Interviewer: What is the target, and where does the binder sit?

Designer: It is a gammaproteobacterial pseudouridine synthase, an enzyme that converts uridine in RNA to pseudouridine. A helical minibinder of 64 residues lies across a site made mostly of strands and loops. All structures and binding effects here are predicted by computation, not measured in a laboratory.

Interviewer: The target sequence is: MSEKLQKVLANQGLGSRREMERWIEQGRVSVNGSVATLGDRVEPEAQIRVDGHLLSRQTEKPVCRVLMYNKPEGELCSRHDPEGRPTVFERLPAIRLGRWIAVGRLDINTSGLLLFTNDGELANRLMHPKNEVEREYAVRVFGEVSKPTLANLQKGVELDDGVARFTSIRQRPNDDESMNQWFNVTLQEGKNREVRRLWESQNVQVSRLIRVRYGPVELQKRLPVGAWVELELSDVNALRRLVQLDDETQSLVDVRQTKLDHARLSRMRRSVKKHRARKEAQAKKR

The starting binder, our first parent sequence, is: MTPLEKLFMEQFEKFMRFFRLYSNAKATGGMKEYIRMTKEVLYMLLKSLDKIMGFMYKEYLKRQ

Predicted structure:
């Protein structure tokens, strides 16, 4: 019962399947003492080494875990940082099995919600452009924002990497500051600096940018900047259902001591339902 | 403070924070990518501060 090497590596929490394919191509992986090649399959008993280190293989799939991190400005989203400071990985808790995979990226000058998971398949699906997972940002802008400006941002703007638009824009209540306003905006993709480039195309500056939601998961208001929390099973399964993965049944988070937040759970269920309905409608149009 | 003056101070404080990050990275031989990215943020913040000051001056003129 052999499996593809890159799948085995990804299931151990080392990274995405594409990332593992690159490691294999780079010659960093060996199987039973021989350097592996892309396309190799391995038996359950095979000894696998990565960068010379023996991989401690588990035949059982590890529990899917997800962290919410409130990323501060000034931290780099880099997985490899032997010298790099400060990075988002520096403050995360130790993990015995696998490693934390960042779900998407936030620019060095962007703060807010960054998810981490030990589940490479979940991470890959949440980031993959085809799944069009919704991201929401709170953005404070400087400049005149007129109804034509908002219309352009919702209709679409030609940027150097294609047409981009916000799927929704909601102005925060603030009648006292016409040149310095807060908006909540949503996107279904994660192109480079996309939120900033969209506002800049309208001659409006972004003075603060905070990611506040990723799919059904909202940044918790009580989570301080630079702190993390491990998501409860209900949150993990909202993310899994969003991208058509089976529910996880176990969690390291003890929910017996945590009151259920029914309003939050209801919002998550509606978010997942809305996303799945949108994807179903797209499939019927094909 | 006026809303524009408050915005100026917020962006200026951010400039000082990123300048410290940039300087520390240079002094300790940090990642070249990190040094480049912090320098780019500093440049953007200078442009932002200049634009805000321009609007503050326009507001001053309107109140004369």
């Amino acid at each position: 019962m052999s499996e593809k090497l890159q799948k085995v590596l990804a299931n151990q929490g080392l990274g995405s399947r594409r990332e593992m394919e690159r490691w294999i191509e780079q010659g960093r992986v060996s199987v039973n003492g021989s350097v592996a090649t892309l396309g190799d399959r391995v038996e359950p008993e095979a000894q696998i080494r990565v960068d010379g280190h023996l991989l401690s293989r588990q035949t059982e799939k590890p529990v899917c875990r997800v962290l919410m991190y409130n990323k501060p400005e000034g931290e780099l989203c880099s997985r490899h940082d032997p010298e790099g400071r400060p990075t988002v990985f520096e403050r995360l808790p130790a993990i015995r099995l696998g490693r934390w995979i960042a779900v998407g990226r936030l620019d060095i000058n962007t703060s807010g919600l960054l998810l981490f998971t030990n589940d490479g398949e979940l991470a890959n699906r949440l980031m993959h452009p085809k799944n069009e997972v919704e991201r929401e940002y709170a953005v404070r802008v400087f400049g005149e924002v007129s109804k034509p400006t908002l219309a352009n941002l919702q209709k679409g703007v030609e940027l150097d990497d294609g047409v981009a638009r916000f799927t929704s824009i909601r102005q925060r209540p603030n009648d006292d500051e016409s040149m310095n306003q807060w908006f909540n905006v949503t996107l279904q993709e994660g192109k480079n600096r996309e939120v900033r480039r969209l506002w800049e195309s309208q001659n409006v500056q972004v003075s603060r940018l905070i990611r506040v939601r990723y799919g059904p998961v909202e940044l918790q208001k009580r989570l301080p900047v630079g702190a993390w929390v491990e998501l409860e099973l209900s949150d993990v399964n909202a993310l899994r259902r969003l991208v058509q993965l089976d529910d996880e049944t176990q969690s390291l988070v003890d929910v017996r001591q945590t009151k259920l937040d029914h309003a939050r759970l209801s919002r998550m269920r509606r978010s997942v339902k809305k996303h799945r309905a949108r994807k179903e409608a797209q499939a019927k149009k094909r | 403070m006026t809303p524009l003056e408050k915005l100026f101070m917020e962006q200026f404080e951010k400039f000082m924070r990123f300048f410290r990050l940039y300087s520390n990275a240079k002094a300790t031989g940090g990642m070249k990518e990190y040094i480049r990215m912090t320098k780019e943020v500093l440049y953007m913040l200078l442009k932002s501060l200049d634009k805000i000051m321009g609007f503050m001056y326009k507001e001053y003129l309107k109140r004369q």

Binder M37 rests against target L76 and I108, and binder K51 against target F142 and Q205. Is predicted binding lower or higher after M37E and K51E?

Designer: Higher, so this candidate becomes the parent sequence. E37 keeps the I108 contact, and E51 hydrogen-bonds to Q205. Binder E33 now meets target L76 and forms a salt bridge with target R105, while binder Q11 leaves target S207. The new polar pairings may explain the gain, but neither change can be credited alone.

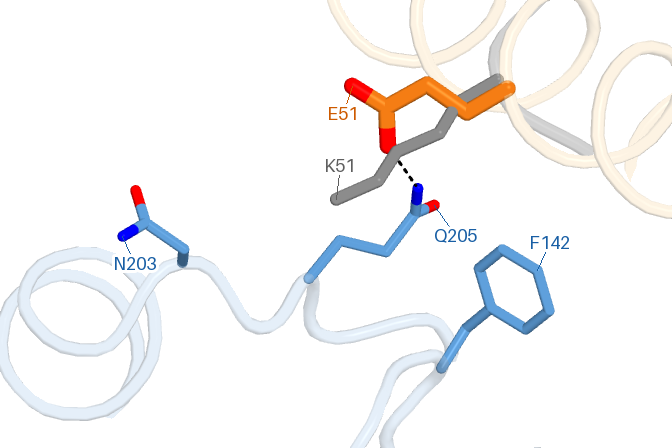
K51E beside target F142, N203 and Q205, with the old side chain gray, the new one orange and target residues blue. Each close-up shows one of several predicted models, with close polar atoms joined by dashes; the text follows the consensus of the predictions, so the two can differ.

Interviewer: Binder A25 has no stable contact, while F55 lies against target F142 and M179. Tell me what A25G with F55Q does to predicted affinity.

Designer: It lowers it sharply, and no reliable binding position emerges. Glycine may loosen the first helix, and glutamine may suit those hydrophobic partners poorly.

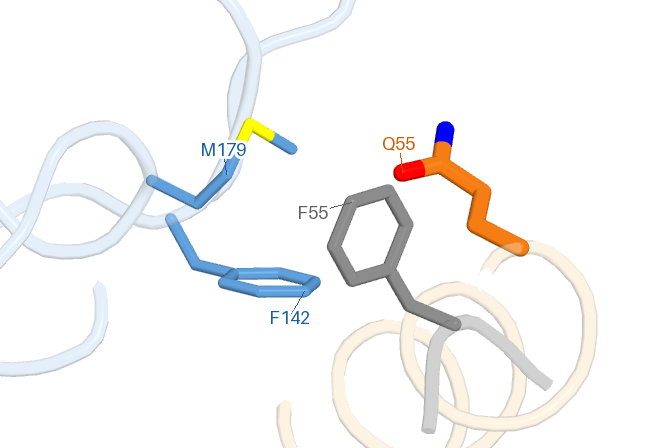
F55Q overlaid on the parent's pose, near target F142 and M179.

Interviewer: Binder V41 touches target N109. How is modelled binding affected by V41T, again with A25G?

Designer: Very negatively, leaving the binder's placement uncertain. The recurring glycine is a suspect, but threonine also adds polarity at a contact and favors helices only weakly.

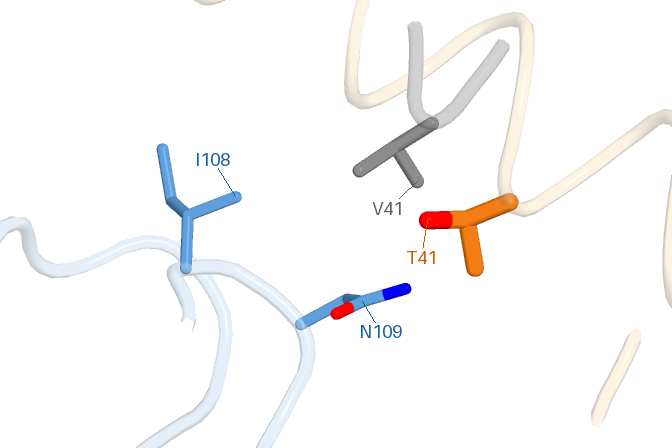
V41T overlaid on the parent's pose, near target I108 and N109.

Interviewer: Binder M44 grazes target N109 and R196. True or false: M44I, with F55D at the contact with target F142 and M179, would boost predicted affinity.

Designer: False; computed affinity goes down. I44 only brushes target R193, and D55 holds no steady contact. Putting a charge beside a hydrophobic patch plausibly costs something, though isoleucine may contribute.

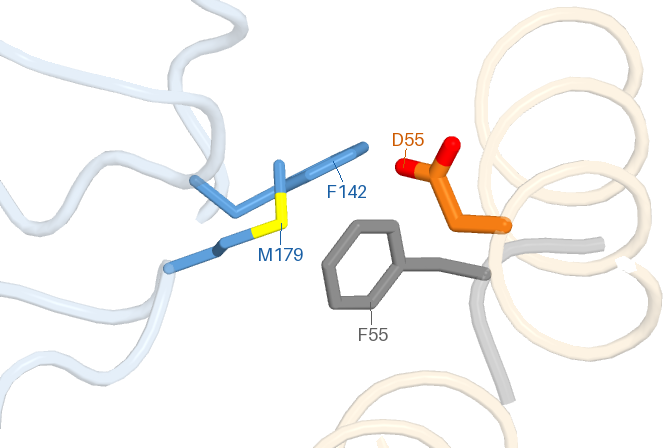
F55D with target F142 and M179.

Interviewer: Binder P3 sits against target E177, and binder L21 skims target G74. Is P3Y with L21E a predicted gain in affinity?

Designer: No, it greatly reduces predicted affinity. With no dependable pose, contacts cannot say why. A glutamate close to target E73 might be repelled, but that is conjecture.

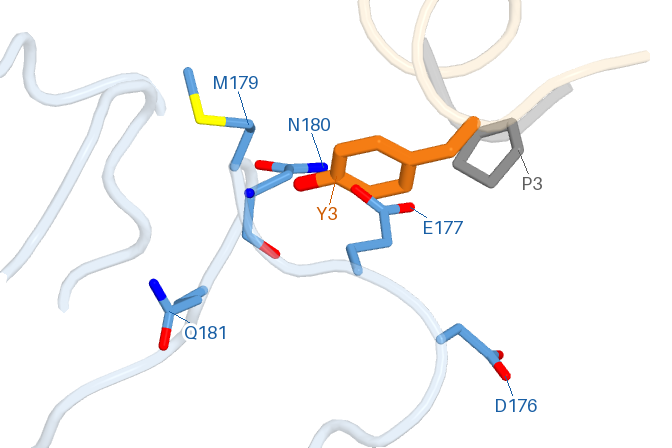
P3Y overlaid on the parent's pose, near target D176, E177 and M179.

Interviewer: Binder L7 contacts target F142 and N180, and M31, in the binder's loop, contacts target L76 and H80. What is the expected outcome of L7Q and M31S?

Designer: Probably unchanged binding, so the parent sequence stays. Q7 keeps both partners and adds a hydrogen bond to N180, while S31 hardly reaches target D81. Glutamine seems long enough to stand in for leucine at this partly polar spot.

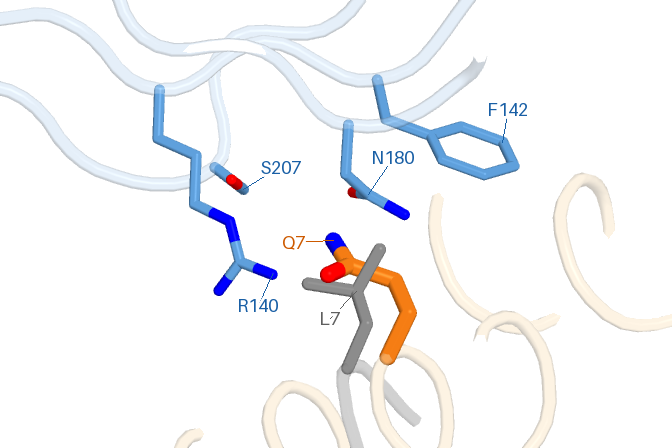
L7Q among target R140, F142, N180 and S207.

Interviewer: Binder F18 nestles among target E73, G74, I108 and N109. Is predicted binding lower or higher after F18L, together with L7F beside target F142 and N180?

Designer: Far lower, with no trustworthy pose. Leucine may fail to fill the space of the F18 ring, or a new ring at position 7 may crowd its neighbors.

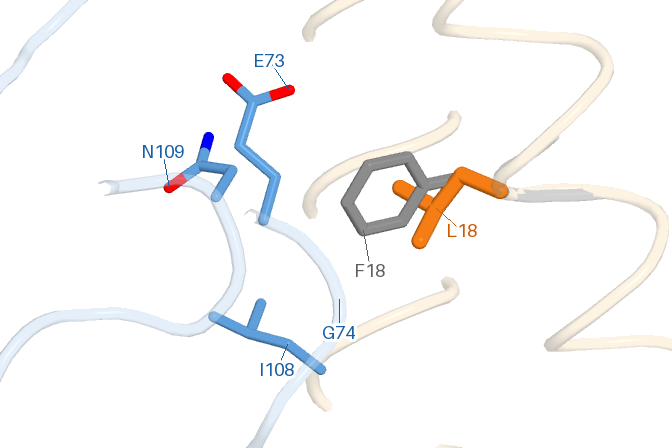
F18L overlaid on the parent's pose, among target E73, G74, I108 and N109.

Interviewer: Binder E10 forms a salt bridge with target R140, and binder E51 hydrogen-bonds to target Q205. Tell me what E10L and E51D do to computed affinity.

Designer: They leave the prediction about level and are not kept. The shorter D51 still bonds to Q205, while L10 has no lasting contact. That suggests the salt bridge is dispensable.

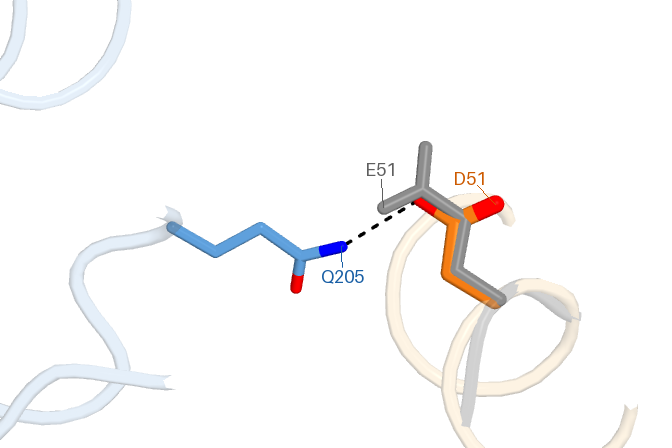
E51D beside target Q205, with the parent overlaid on the candidate's pose.

Interviewer: Binder R17 pairs with the charge of target E73, and binder V41 meets target N109. How is predicted binding affected by R17M and V41D?

Designer: Very negatively, and the binder cannot be placed with confidence. Methionine cannot form that salt bridge, and aspartate may bury a charge where valine fits. Either could be responsible.

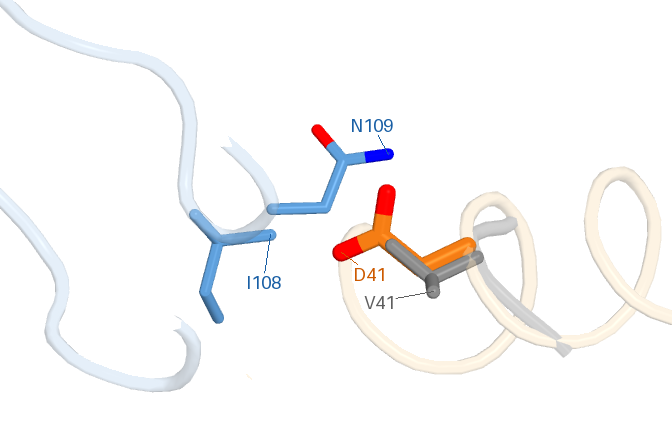
V41D overlaid on the parent's pose, near target I108 and N109.

Interviewer: Take binder E10, paired with target R140, and binder L21, just reaching target G74. True or false: E10R with L21I would boost modelled affinity.

Designer: False; modelled affinity falls steeply. R10 puts a positive charge near R140, I21 still skims G74, and binder E33 loses its bridge to target R105. Since leucine is tolerated at position 10, repulsion is a likelier cause than losing the R140 pairing, although L21I may also matter.

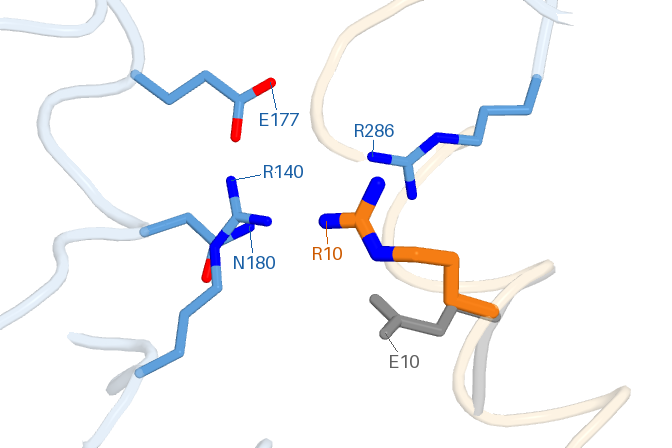
E10R near target R140, E177 and N180, with the parent overlaid on the candidate's pose.

Interviewer: Binder Y34 hydrogen-bonds to the backbone of target G74 and lies against L76, P86 and I108. Binder F55 covers target F142 and M179. Is Y34L with F55L expected to gain affinity?

Designer: No, it reduces expected affinity. L34 retains only L76, and L55 only F142. Leucine lacks tyrosine's hydroxyl and broad ring, which may explain the loss, though both positions give up contacts.

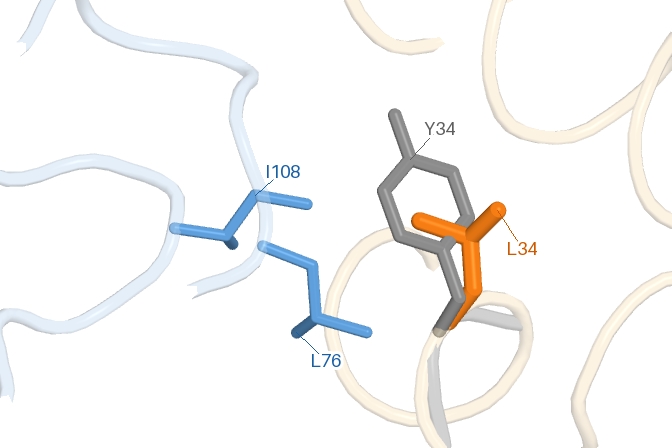
Y34L near target L76 and I108, with the parent overlaid on the candidate's pose.

Interviewer: Binder M31 touches target L76 and H80, and binder E51 bonds to target Q205. What is the expected outcome of M31Y and E51Y?

Designer: Probably much the same binding, so neither is carried forward. Y31 meets target L76 and D81. Y51 lies against target F142 and Q205 and hydrogen-bonds to the N203 backbone. The contacts do not explain why this brings no gain.

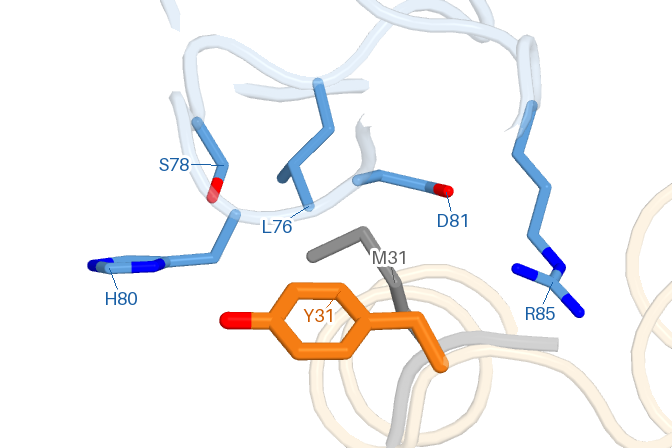
M31Y near target L76, H80 and D81, with the parent overlaid on the candidate's pose.

Interviewer: Return to binder F18, among target E73, G74, I108 and N109, and binder F55, on target F142 and M179. Is computed binding lower or higher after F18H and F55Y?

Designer: Much lower, without a convincing pose. Histidine is smaller and more polar than phenylalanine. Both candidates replacing F18 fare badly, suggesting that its large hydrophobic ring matters, though each carries another change.

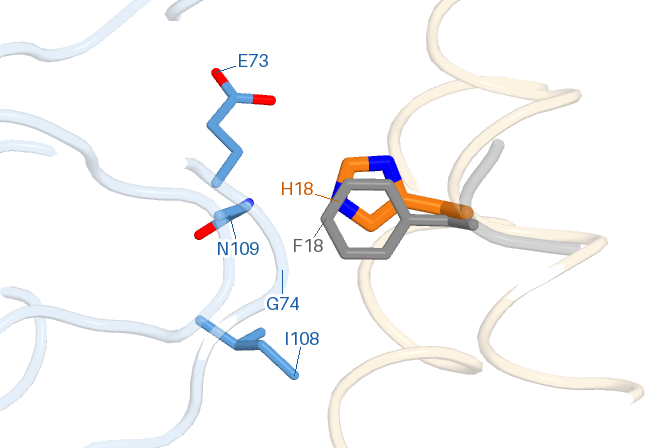
F18H with target E73, G74, I108 and N109.

Interviewer: Tell me what M31P and E51K do to predicted affinity, given binder M31's contacts with target L76 and H80, and E51's bond to target Q205.

Designer: They leave it essentially unchanged, and the parent sequence stands. P31 makes no stable contact, while K51 rests on target F142 and Q205 and bonds to the N203 backbone. Restoring lysine with little effect hints that glutamate at 51 is not essential to the earlier gain.

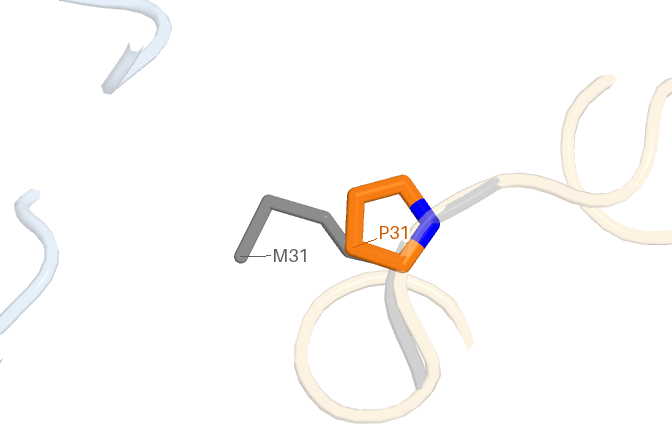
M31P with the parent overlaid on the candidate's pose and no target residue near enough to show.

Interviewer: Binder S48 hydrogen-bonds to target Q205, and binder F55 sits on target F142 and M179. How is modelled binding affected by S48H and F55L?

Designer: Positively, and this candidate becomes the parent sequence. H48 lies against F142 and Q205, while L55 only grazes M179. Binder Q11 and K14 gain hydrogen bonds to the backbone of target S207. Histidine's ring may take over covering F142, though its effect is not isolated. F55L also appears in the poorer Y34L candidate, which points toward Y34L as the problem there.

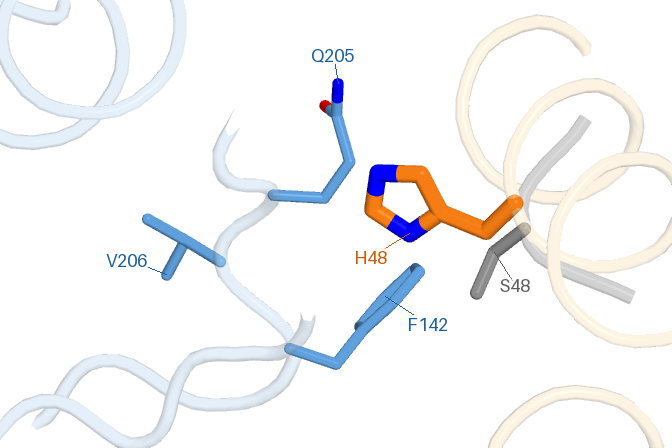
S48H beside target F142, Q205 and V206.

Interviewer: Which design is best overall?

Designer: That one, carrying M37E, S48H, E51 from K51E, and F55L. It is predicted to bind far better than the start, with a confidently modelled interface. Its sequence is: MTPLEKLFMEQFEKFMRFFRLYSNAKATGGMKEYIRETKEVLYMLLKHLDEIMGLMYKEYLKRQ

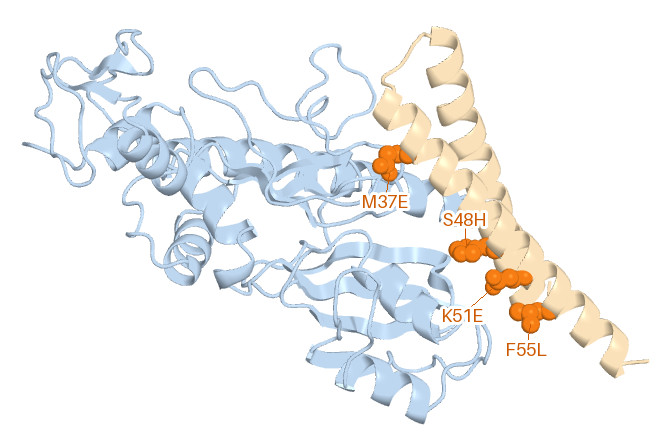
The final complex, with the target pale blue, the binder pale orange and side chains that differ from the start as orange spheres.

Interviewer: What does this target want from a binder?

Designer: The predictions favor covering two patches, although paired changes make advice on any single position an inference. At the target loops bearing G74, L76, I108 and N109, they favor phenylalanine at binder position 18, a hydrogen-bonding tyrosine at 34 and a small nonpolar valine at 41. Around target F142, the best design uses binder L7, I52 and the ring of H48.

Polar contacts complete that interface. Binder K14 and R17 pair with target E73, binder E33 pairs with target R105, and binder Q11 and K14 bond to the target's S207 backbone. Binder positions 31 and 51 accept varied side chains, and 55 can be leucine when H48 is present.

The predictions argue against a positive charge at binder position 10, facing target R140, as well as glycine at 25, polar residues at 41 or 55, and smaller replacements for F18 or Y34.